The starting design is an antibody Fv set against a helical surface of Tlp, a small, acid-soluble spore protein from Bacillaceae.

Target sequence: MDQRVNPDNRADNATHLAQHIRNTEENMQQSMETMRNTESPTIKAQIQEKNARREEAIEGMRHELADEQNQ

Starting design: VH: QVQLVQSGAEVKKPGASVKVSCKASGYYFTDHPLHWVRQAPGQGLEWIGYIIPIRGKPYYNQKFKNRVTMTRDTSTSTAYMELSRLRSEDTAVYYCARQLRDVEISAYGMDIWGQGTTLTVSS VL: DIQMTQSPSSLSASVGDRVTITCKASQSLLPILNNYLNWYQQKPGKAPKLLIYAASYLASGVPSRFSGSGSGTDFTLTISPVQAEDFATYYCQQDYRRPYTFGAGTKLELK

Structure prediction before any mutation:
Amino acid sequence: MDQRVNPDNRADNATHLAQHIRNTEENMQQSMETMRNTESPTIKAQIQEKNARREEAIEGMRHELADEQNQ
Amino acid sequence: QVQLVQSGAEVKKPGASVKVSCKASGYYFTDHPLHWVRQAPGQGLEWIGYIIPIRGKPYYNQKFKNRVTMTRDTSTSTAYMELSRLRSEDTAVYYCARQLRDVEISAYGMDIWGQGTTLTVSS
Amino acid sequence: DIQMTQSPSSLSASVGDRVTITCKASQSLLPILNNYLNWYQQKPGKAPKLLIYAASYLASGVPSRFSGSGSGTDFTLTISPVQAEDFATYYCQQDYRRPYTFGAGTKLELK
Repeated sequence: MDQRVNPDNRADNATHLAQHIRNTEENMQQSMETMRNTESPTIKAQIQEKNARREEAIEGMRHELADEQNQ
Repeated sequence: QVQLVQSGAEVKKPGASVKVSCKASGYYFTDHPLHWVRQAPGQGLEWIGYIIPIRGKPYYNQKFKNRVTMTRDTSTSTAYMELSRLRSEDTAVYYCARQLRDVEISAYGMDIWGQGTTLTVSS
Repeated sequence: DIQMTQSPSSLSASVGDRVTITCKASQSLLPILNNYLNWYQQKPGKAPKLLIYAASYLASGVPSRFSGSGSGTDFTLTISPVQAEDFATYYCQQDYRRPYTFGAGTKLELK
């Protein structure tokens, strides 16, 4: 496995990052549907906390993707 | 029906603060980030920031970072924007706007807007 | 910051015309995931209304006479045919990189 510091893998990084964003968005959407169909307040709270982390991660990845695409 | 209803017009003096509210209805408030955008008289649109409602995490335009605070109350589906140390150039209409979520193409946009709140900072 | 340059600043049209408004971004708005370019319509005294997102996708309830095209830095909003209710100001906006920014607007007037 090549080291991550090898010269300019930015095109591959951008593609992988874009896919990670899409997967995270899909997972978040599915979890929202699960949360709404679950009666347990404890399970709802756990899903909400995970989705909060997902949304913050998406925000960070989008800005990282913008940096990769323009450098 | 999906809508955002904002608090009423405000008149403030320079140096004061204002807090504008934005109440959401007709959708799951925590599913969508909420933006704040302003428009000075006769001018274009300026993005102030947005808030991710689940944990209340805000992201501000650096132009405003030390003067703006965005919060929300998930129990009332209401977002708030407070702008401090007001100046005459803060005179504008302030809008809240919901972020569209299109998961299939990973795309956004501000699809639902509040009616606007007019702020006048008198000199 | 990404600057959004709209042209023209204003134009006159008759009902039935084909109208084209352009928007140029100072940086590419990312073609891999999508083009982070939105179009809004605003009438006097009203909030903006989303017309187009991701350069070419029609927002819910927007008539098909509105269309968007373009990629990277150069984007176009087309209205064909123009209707009486379309006289308004149009803004492009990027949501690719914070701070999100708008064009200065294009005023479409009845002639």

Numbering runs sequentially along each chain; binder residues are marked VH or VL, and all others are the target's. CDR-H2 faces the acidic Glu55, Glu56 and Glu59, CDR-H1 meets Met32 and Arg36, and CDR-H3 reaches Glu25. The VL loops cover the stretch from Arg62 to Asn70 and a patch around Ile21. All structures and binding outcomes here are computer predictions, not measurements.

## Trial 1

Does VL P31N hurt the binder's predicted binding?

Result: No, it helps. The proline in CDR-L1 only grazes Gln69, whereas asparagine rests against both Leu65 and Gln69. Removing the rigid ring may let the loop settle closer to the helix. This variant becomes the parent sequence, the best so far and the basis for further replacements.

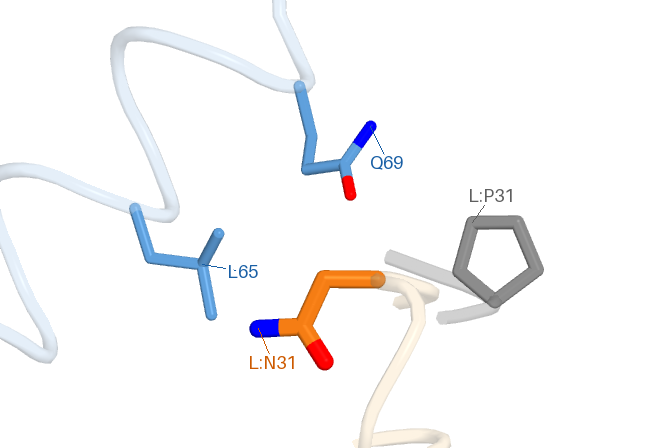
VL P31N is shown with the old side chain in gray, the new one in orange, and target Leu65 and Gln69 in blue. Only one of the repeated predictions is pictured each time, with dashes for its possible hydrogen bonds; the text counts only contacts that most of the models share.

## Trial 2

Would VH S106N be a step backward for this binder?

Result: Yes, predicted binding worsens. The serine in CDR-H3 hydrogen-bonds to Glu25, while asparagine merely touches it, perhaps being too long to align its amide. A new backbone hydrogen bond between VL Ser28 and Asn70 does not compensate, and the parent sequence stands.

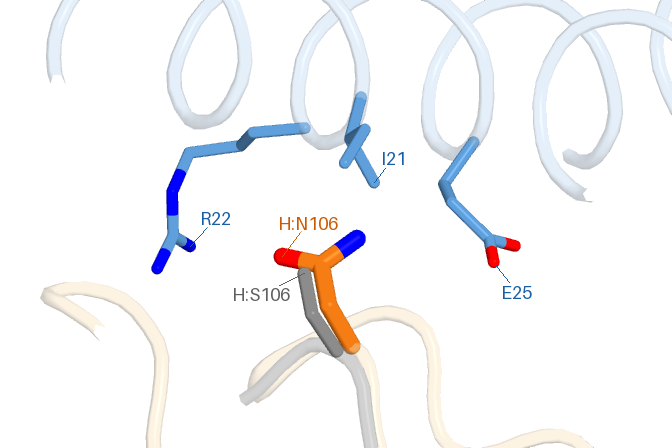
VH S106N is shown with target Ile21, Arg22 and Glu25.

## Trial 3

Is VH R101Y expected to increase affinity for the target?

Result: No; a large decrease is expected. This CDR-H3 arginine lies against Met28 and forms a salt bridge with Glu55. The tyrosine cannot be placed reliably, so lost charge and awkward bulk are only possible explanations. Arginine stays.

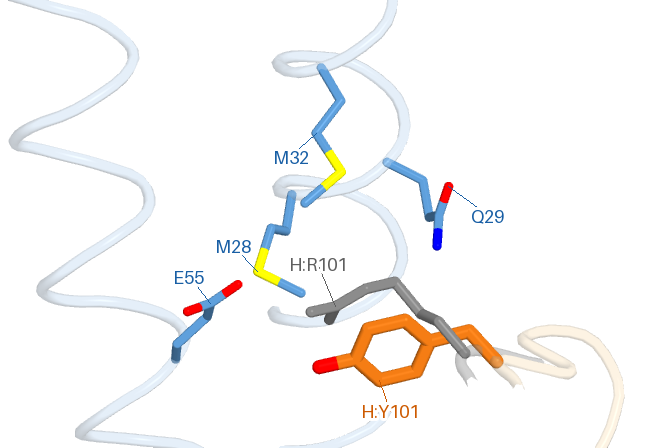
VH R101Y is shown with target Met28, Gln29, Met32 and Glu55.

## Trial 4

Does VL R98Y hurt binding?

Result: Yes, it is predicted to hurt. From CDR-L3, the arginine makes a salt bridge with Glu59 and both touches and hydrogen-bonds to His63. The tyrosine's position is uncertain, but a neutral ring cannot supply that salt bridge, which may explain the decline. The replacement is dropped.

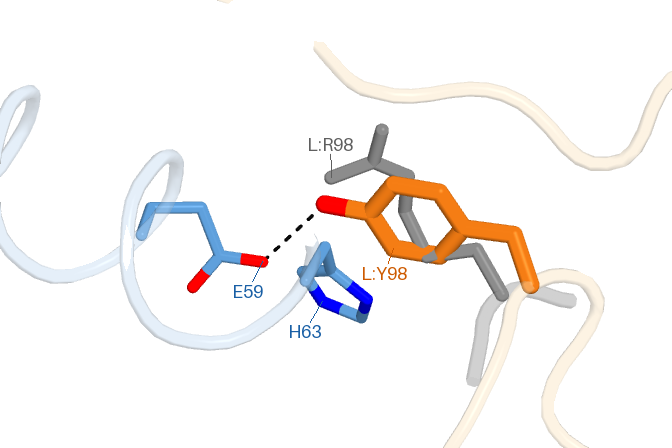
VL R98Y is shown with target Glu59 and His63.

## Trial 5

Would VH I52M be a step backward?

Result: No, it is a predicted step forward. Methionine keeps this CDR-H2 position against Glu55 and Glu56 and also reaches Glu59, plausibly because it is longer and more flexible than isoleucine. Elsewhere, VH Thr30 gains a hydrogen bond to Gln48, and VL Ile32 leaves Ala18. The replacement joins the parent sequence.

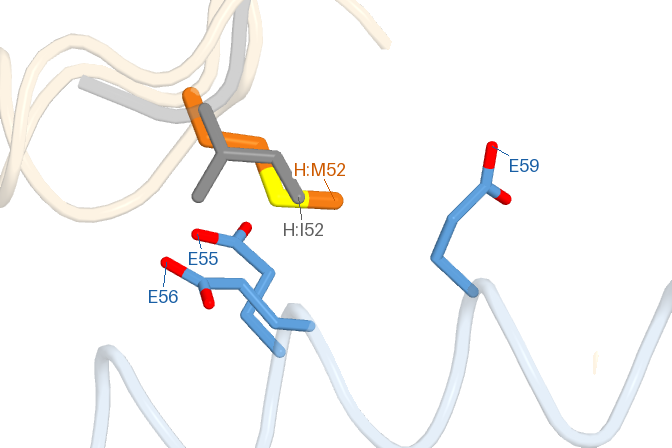
VH I52M is shown with target Glu55, Glu56 and Glu59.

## Trial 6

Is VL L30I expected to increase affinity?

Result: No; essentially no change is expected. Leucine and isoleucine alike only brush Gln69 from CDR-L1, so their different branching probably matters little to the target. The parent sequence keeps leucine.

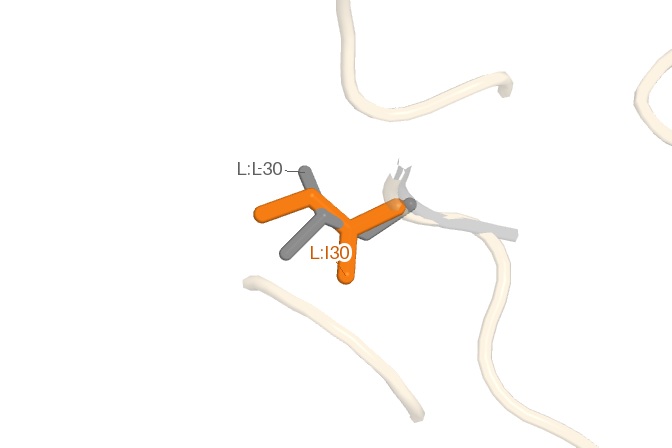
VL L30I is shown with no target residue close enough to be drawn.

## Trial 7

Does VL N31M hurt binding?

Result: Yes, it hurts modelled binding. Methionine stays on Leu65 but trades Gln69 for Ala66. VH Val103 picks up Glu26 and VL Ile32 picks up Ala14, yet VL Leu33 loses Ala18, Ile21 and Arg22. The longer side chain may shift CDR-L1 and unseat that leucine. Asparagine is retained.

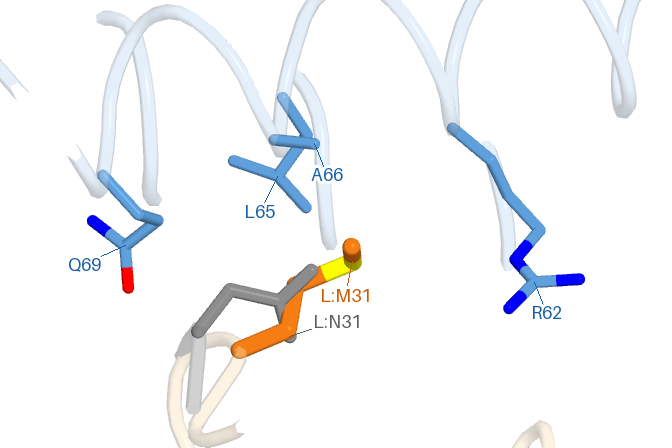
VL N31M is shown with target Arg62, Leu65, Ala66 and Gln69.

## Trial 8

Would VH Y28D be a step backward?

Result: Yes, computed binding worsens. The tyrosine in CDR-H1 leans on Arg36. Aspartate could in principle pair with that positive charge, but it makes no lasting target contact, perhaps because it is too short. Tyrosine stays.

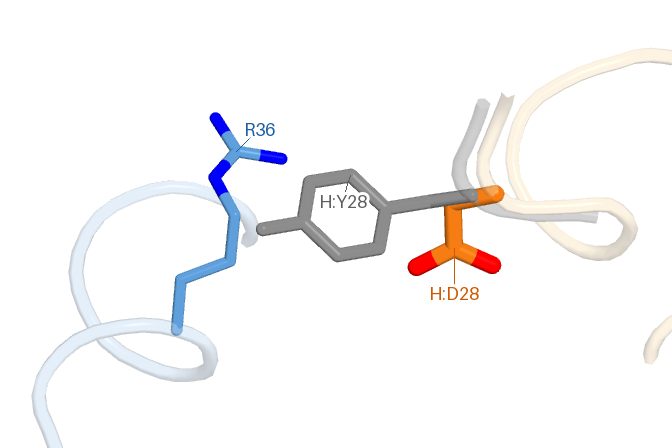
VH Y28D is shown with target Arg36.

## Trial 9

Is VH S106P expected to increase affinity?

Result: No; a steep decrease is expected. Proline lacks the hydroxyl that serine offers Glu25, and its ring may also distort CDR-H3, although there is no dependable structure to confirm this. The parent sequence keeps serine.

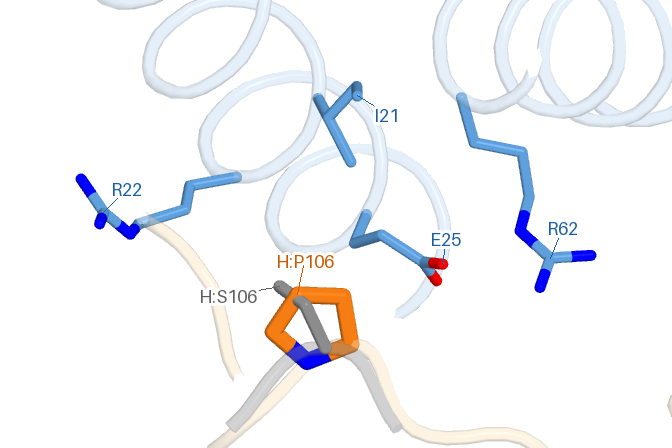
VH S106P is shown with target Ile21, Arg22, Glu25 and Arg62.

## Trial 10

Does VL S28A hurt binding?

Result: No, predicted binding is essentially unchanged. The serine in CDR-L1 has a backbone hydrogen bond with Asn70, while alanine holds no consistent contact. That bond therefore seems to contribute little. The replacement is not carried forward.

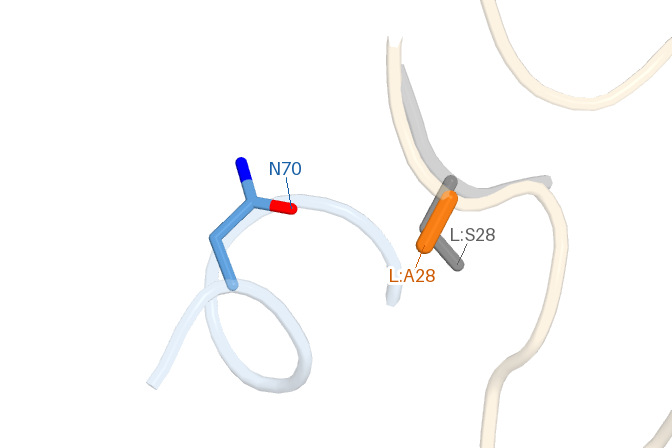
VL S28A is shown with target Asn70.

## Trial 11

Would VH Y28I be a step backward?

Result: Yes, binding is predicted to worsen. Isoleucine still touches Arg36, so the contacts alone do not explain the loss. Since aspartate also fares worse, a flat aromatic ring may be what suits the arginine's guanidinium group. Tyrosine is kept.

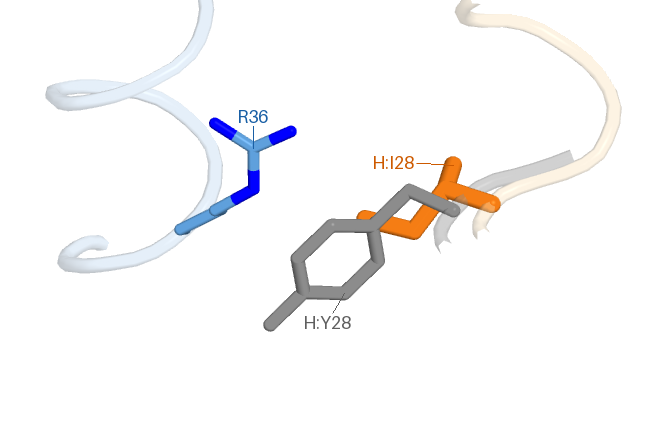
VH Y28I is shown with target Arg36.

## Trial 12

Is VH R55S expected to increase affinity?

Result: Yes, an increase is expected. The CDR-H2 arginine touches Ala52 and forms salt bridges with Glu49 and Glu56, but it sits near the like charge of Arg53. Serine instead rests on Glu56 and hydrogen-bonds to Glu55 through both backbone and side chain.

VH Ile54 also gains packing and a backbone hydrogen bond with Glu55, and VL Asp95 gains a salt bridge with Arg62, while VH Met52 lets go of Glu59. A small polar residue probably eases repulsion and lets the loop close around Glu55. The replacement enters the parent sequence.

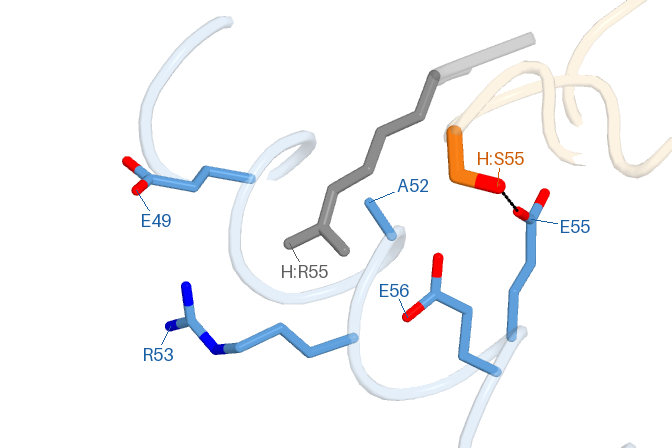
VH R55S is shown with target Glu49, Ala52, Arg53, Glu55 and Glu56.

## Trial 13

Does VH Y50R hurt binding?

Result: Yes, it hurts predicted binding badly. The CDR-H2 tyrosine lies against Glu59 and hydrogen-bonds to it. Arginine makes a salt bridge there instead, and VH Arg101 regains one with Glu55, but VH Ile54 and VH Ser55 lose their hydrogen bonds to Glu55. The new charge pairs apparently cannot repay the lost fit. Tyrosine stays.

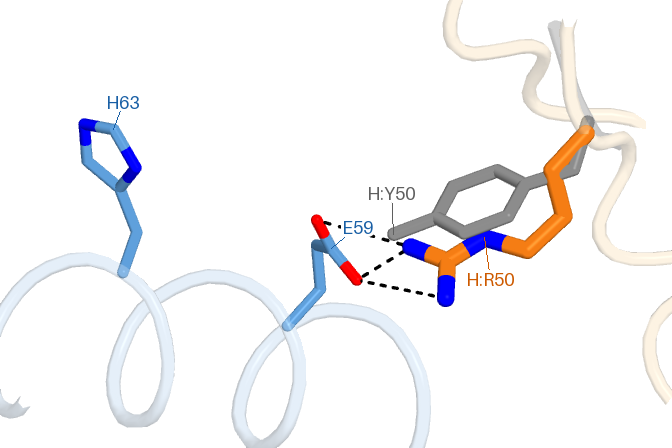
VH Y50R is shown with target Glu59 and His63.

## Trial 14

Would VL L33V be a step backward?

Result: Yes, modelled binding worsens. The CDR-L1 leucine nestles among Ala18, Ile21, Arg22 and Leu65. Valine just skims Ala18 and seems too short for this largely hydrophobic patch. VH Met52 regains Glu59, but VL Asn31 loses Gln69, VL Ile32 loses Leu65, and VL Tyr96 loses its hydrogen bond to Asn70. Leucine is retained.

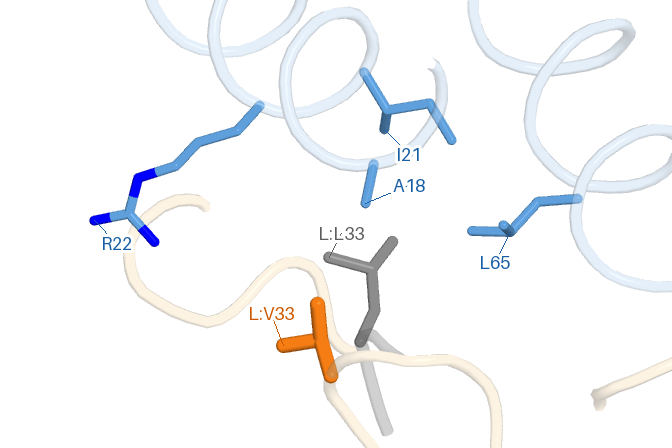
VL L33V is shown with target Ala18, Ile21, Arg22 and Leu65.

## Trial 15

Is VH S55Y expected to increase affinity?

Result: No; a decrease is expected. Tyrosine covers Ala52, Glu55 and Glu56 but makes none of serine's hydrogen bonds. VH Ile54 also loses its backbone bond to Glu55 and its contact with Gln48. Although VH Met52 returns to Glu59 and VH Arg101 pairs with Glu55, the hydrogen bonds appear to matter more. Serine stays.

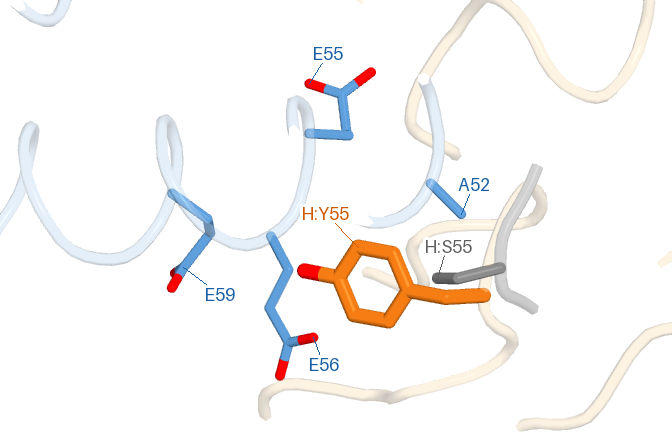
VH S55Y is shown with target Ala52, Glu55, Glu56 and Glu59.

## Trial 16

Does VH M52L hurt binding?

Result: No, computed binding is about the same. Methionine now touches only Glu55, while leucine adds Glu56 and Glu59. VH Ser55 gains contact with Ala52, but VL Asp95 loses its salt bridge with Arg62, so the changes may cancel. The parent sequence keeps methionine.

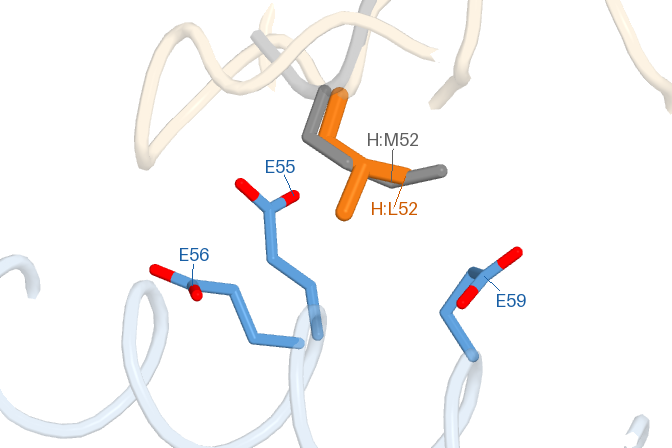
VH M52L is shown with target Glu55, Glu56 and Glu59.

## Trial 17

Would VH Y59S be a step backward?

Result: Yes, predicted binding worsens sharply. The CDR-H2 tyrosine presses against Glu59, whereas serine finds no stable contact. VH Met52 reaches Glu59, but VH Ile54 leaves Gln48, VL Asp95 loses its Arg62 salt bridge, and VL Tyr100 loses its hydrogen bond to His63. The ring may help seat both chains, and the replacement is dropped.

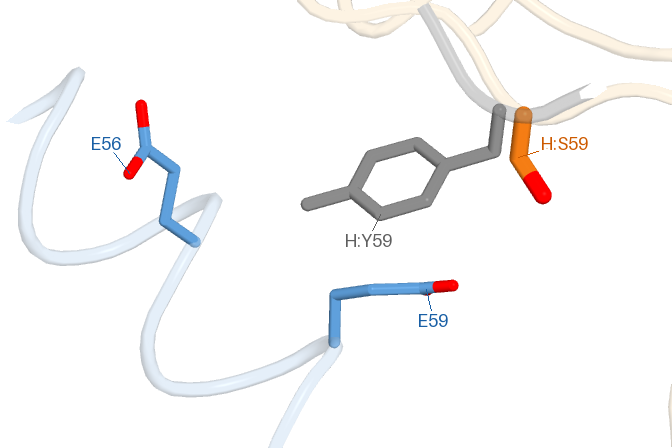
VH Y59S is shown with target Glu56 and Glu59.

## What the predictions favor

The best design overall carries VL P31N + VH I52M + VH R55S. It is predicted to bind far better than the starting design, with moderate confidence in the modelled interface.

Final design: VH: QVQLVQSGAEVKKPGASVKVSCKASGYYFTDHPLHWVRQAPGQGLEWIGYIMPISGKPYYNQKFKNRVTMTRDTSTSTAYMELSRLRSEDTAVYYCARQLRDVEISAYGMDIWGQGTTLTVSS VL: DIQMTQSPSSLSASVGDRVTITCKASQSLLNILNNYLNWYQQKPGKAPKLLIYAASYLASGVPSRFSGSGSGTDFTLTISPVQAEDFATYYCQQDYRRPYTFGAGTKLELK

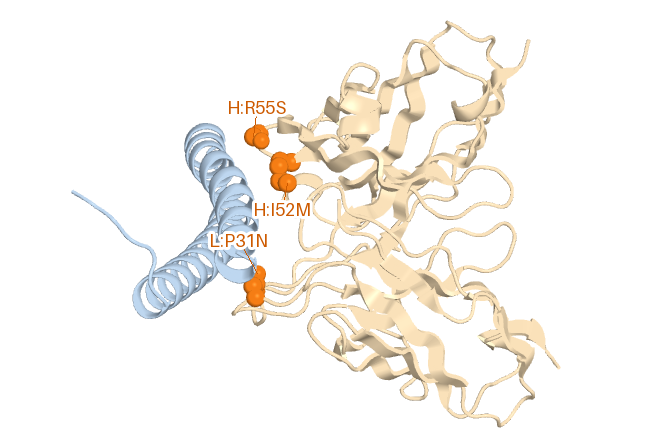
The final complex is shown with the target in pale blue, the binder in pale orange, and the side chains that differ from the start as orange spheres.

Along the target's acidic stretch, the predictions favor close fit and hydrogen bonds over added positive charge. That means tyrosines at VH 50 and VH 59 against Glu59, methionine or leucine at VH 52, and a small polar serine at VH 55 that joins the VH Ile54 backbone in holding Glu55. Arginine is still preferred to tyrosine at VL 98, which pairs with Glu59, and at VH 101, although the latter shows no steady contact in the final complex.

Elsewhere, they favor serine at VH 106 for Glu25, an aromatic ring at VH 28 for Arg36, asparagine at VL 31 beside Leu65 and Gln69, and leucine's hydrophobic reach at VL 33. VL 28 and VL 30 tolerate the conservative replacements tried. The predictions argue against shrinking the side chains at VH 28, VH 59 and VL 33, and against bulk at VH 55, arginine at VH 50, proline or asparagine at VH 106, and proline or methionine at VL 31.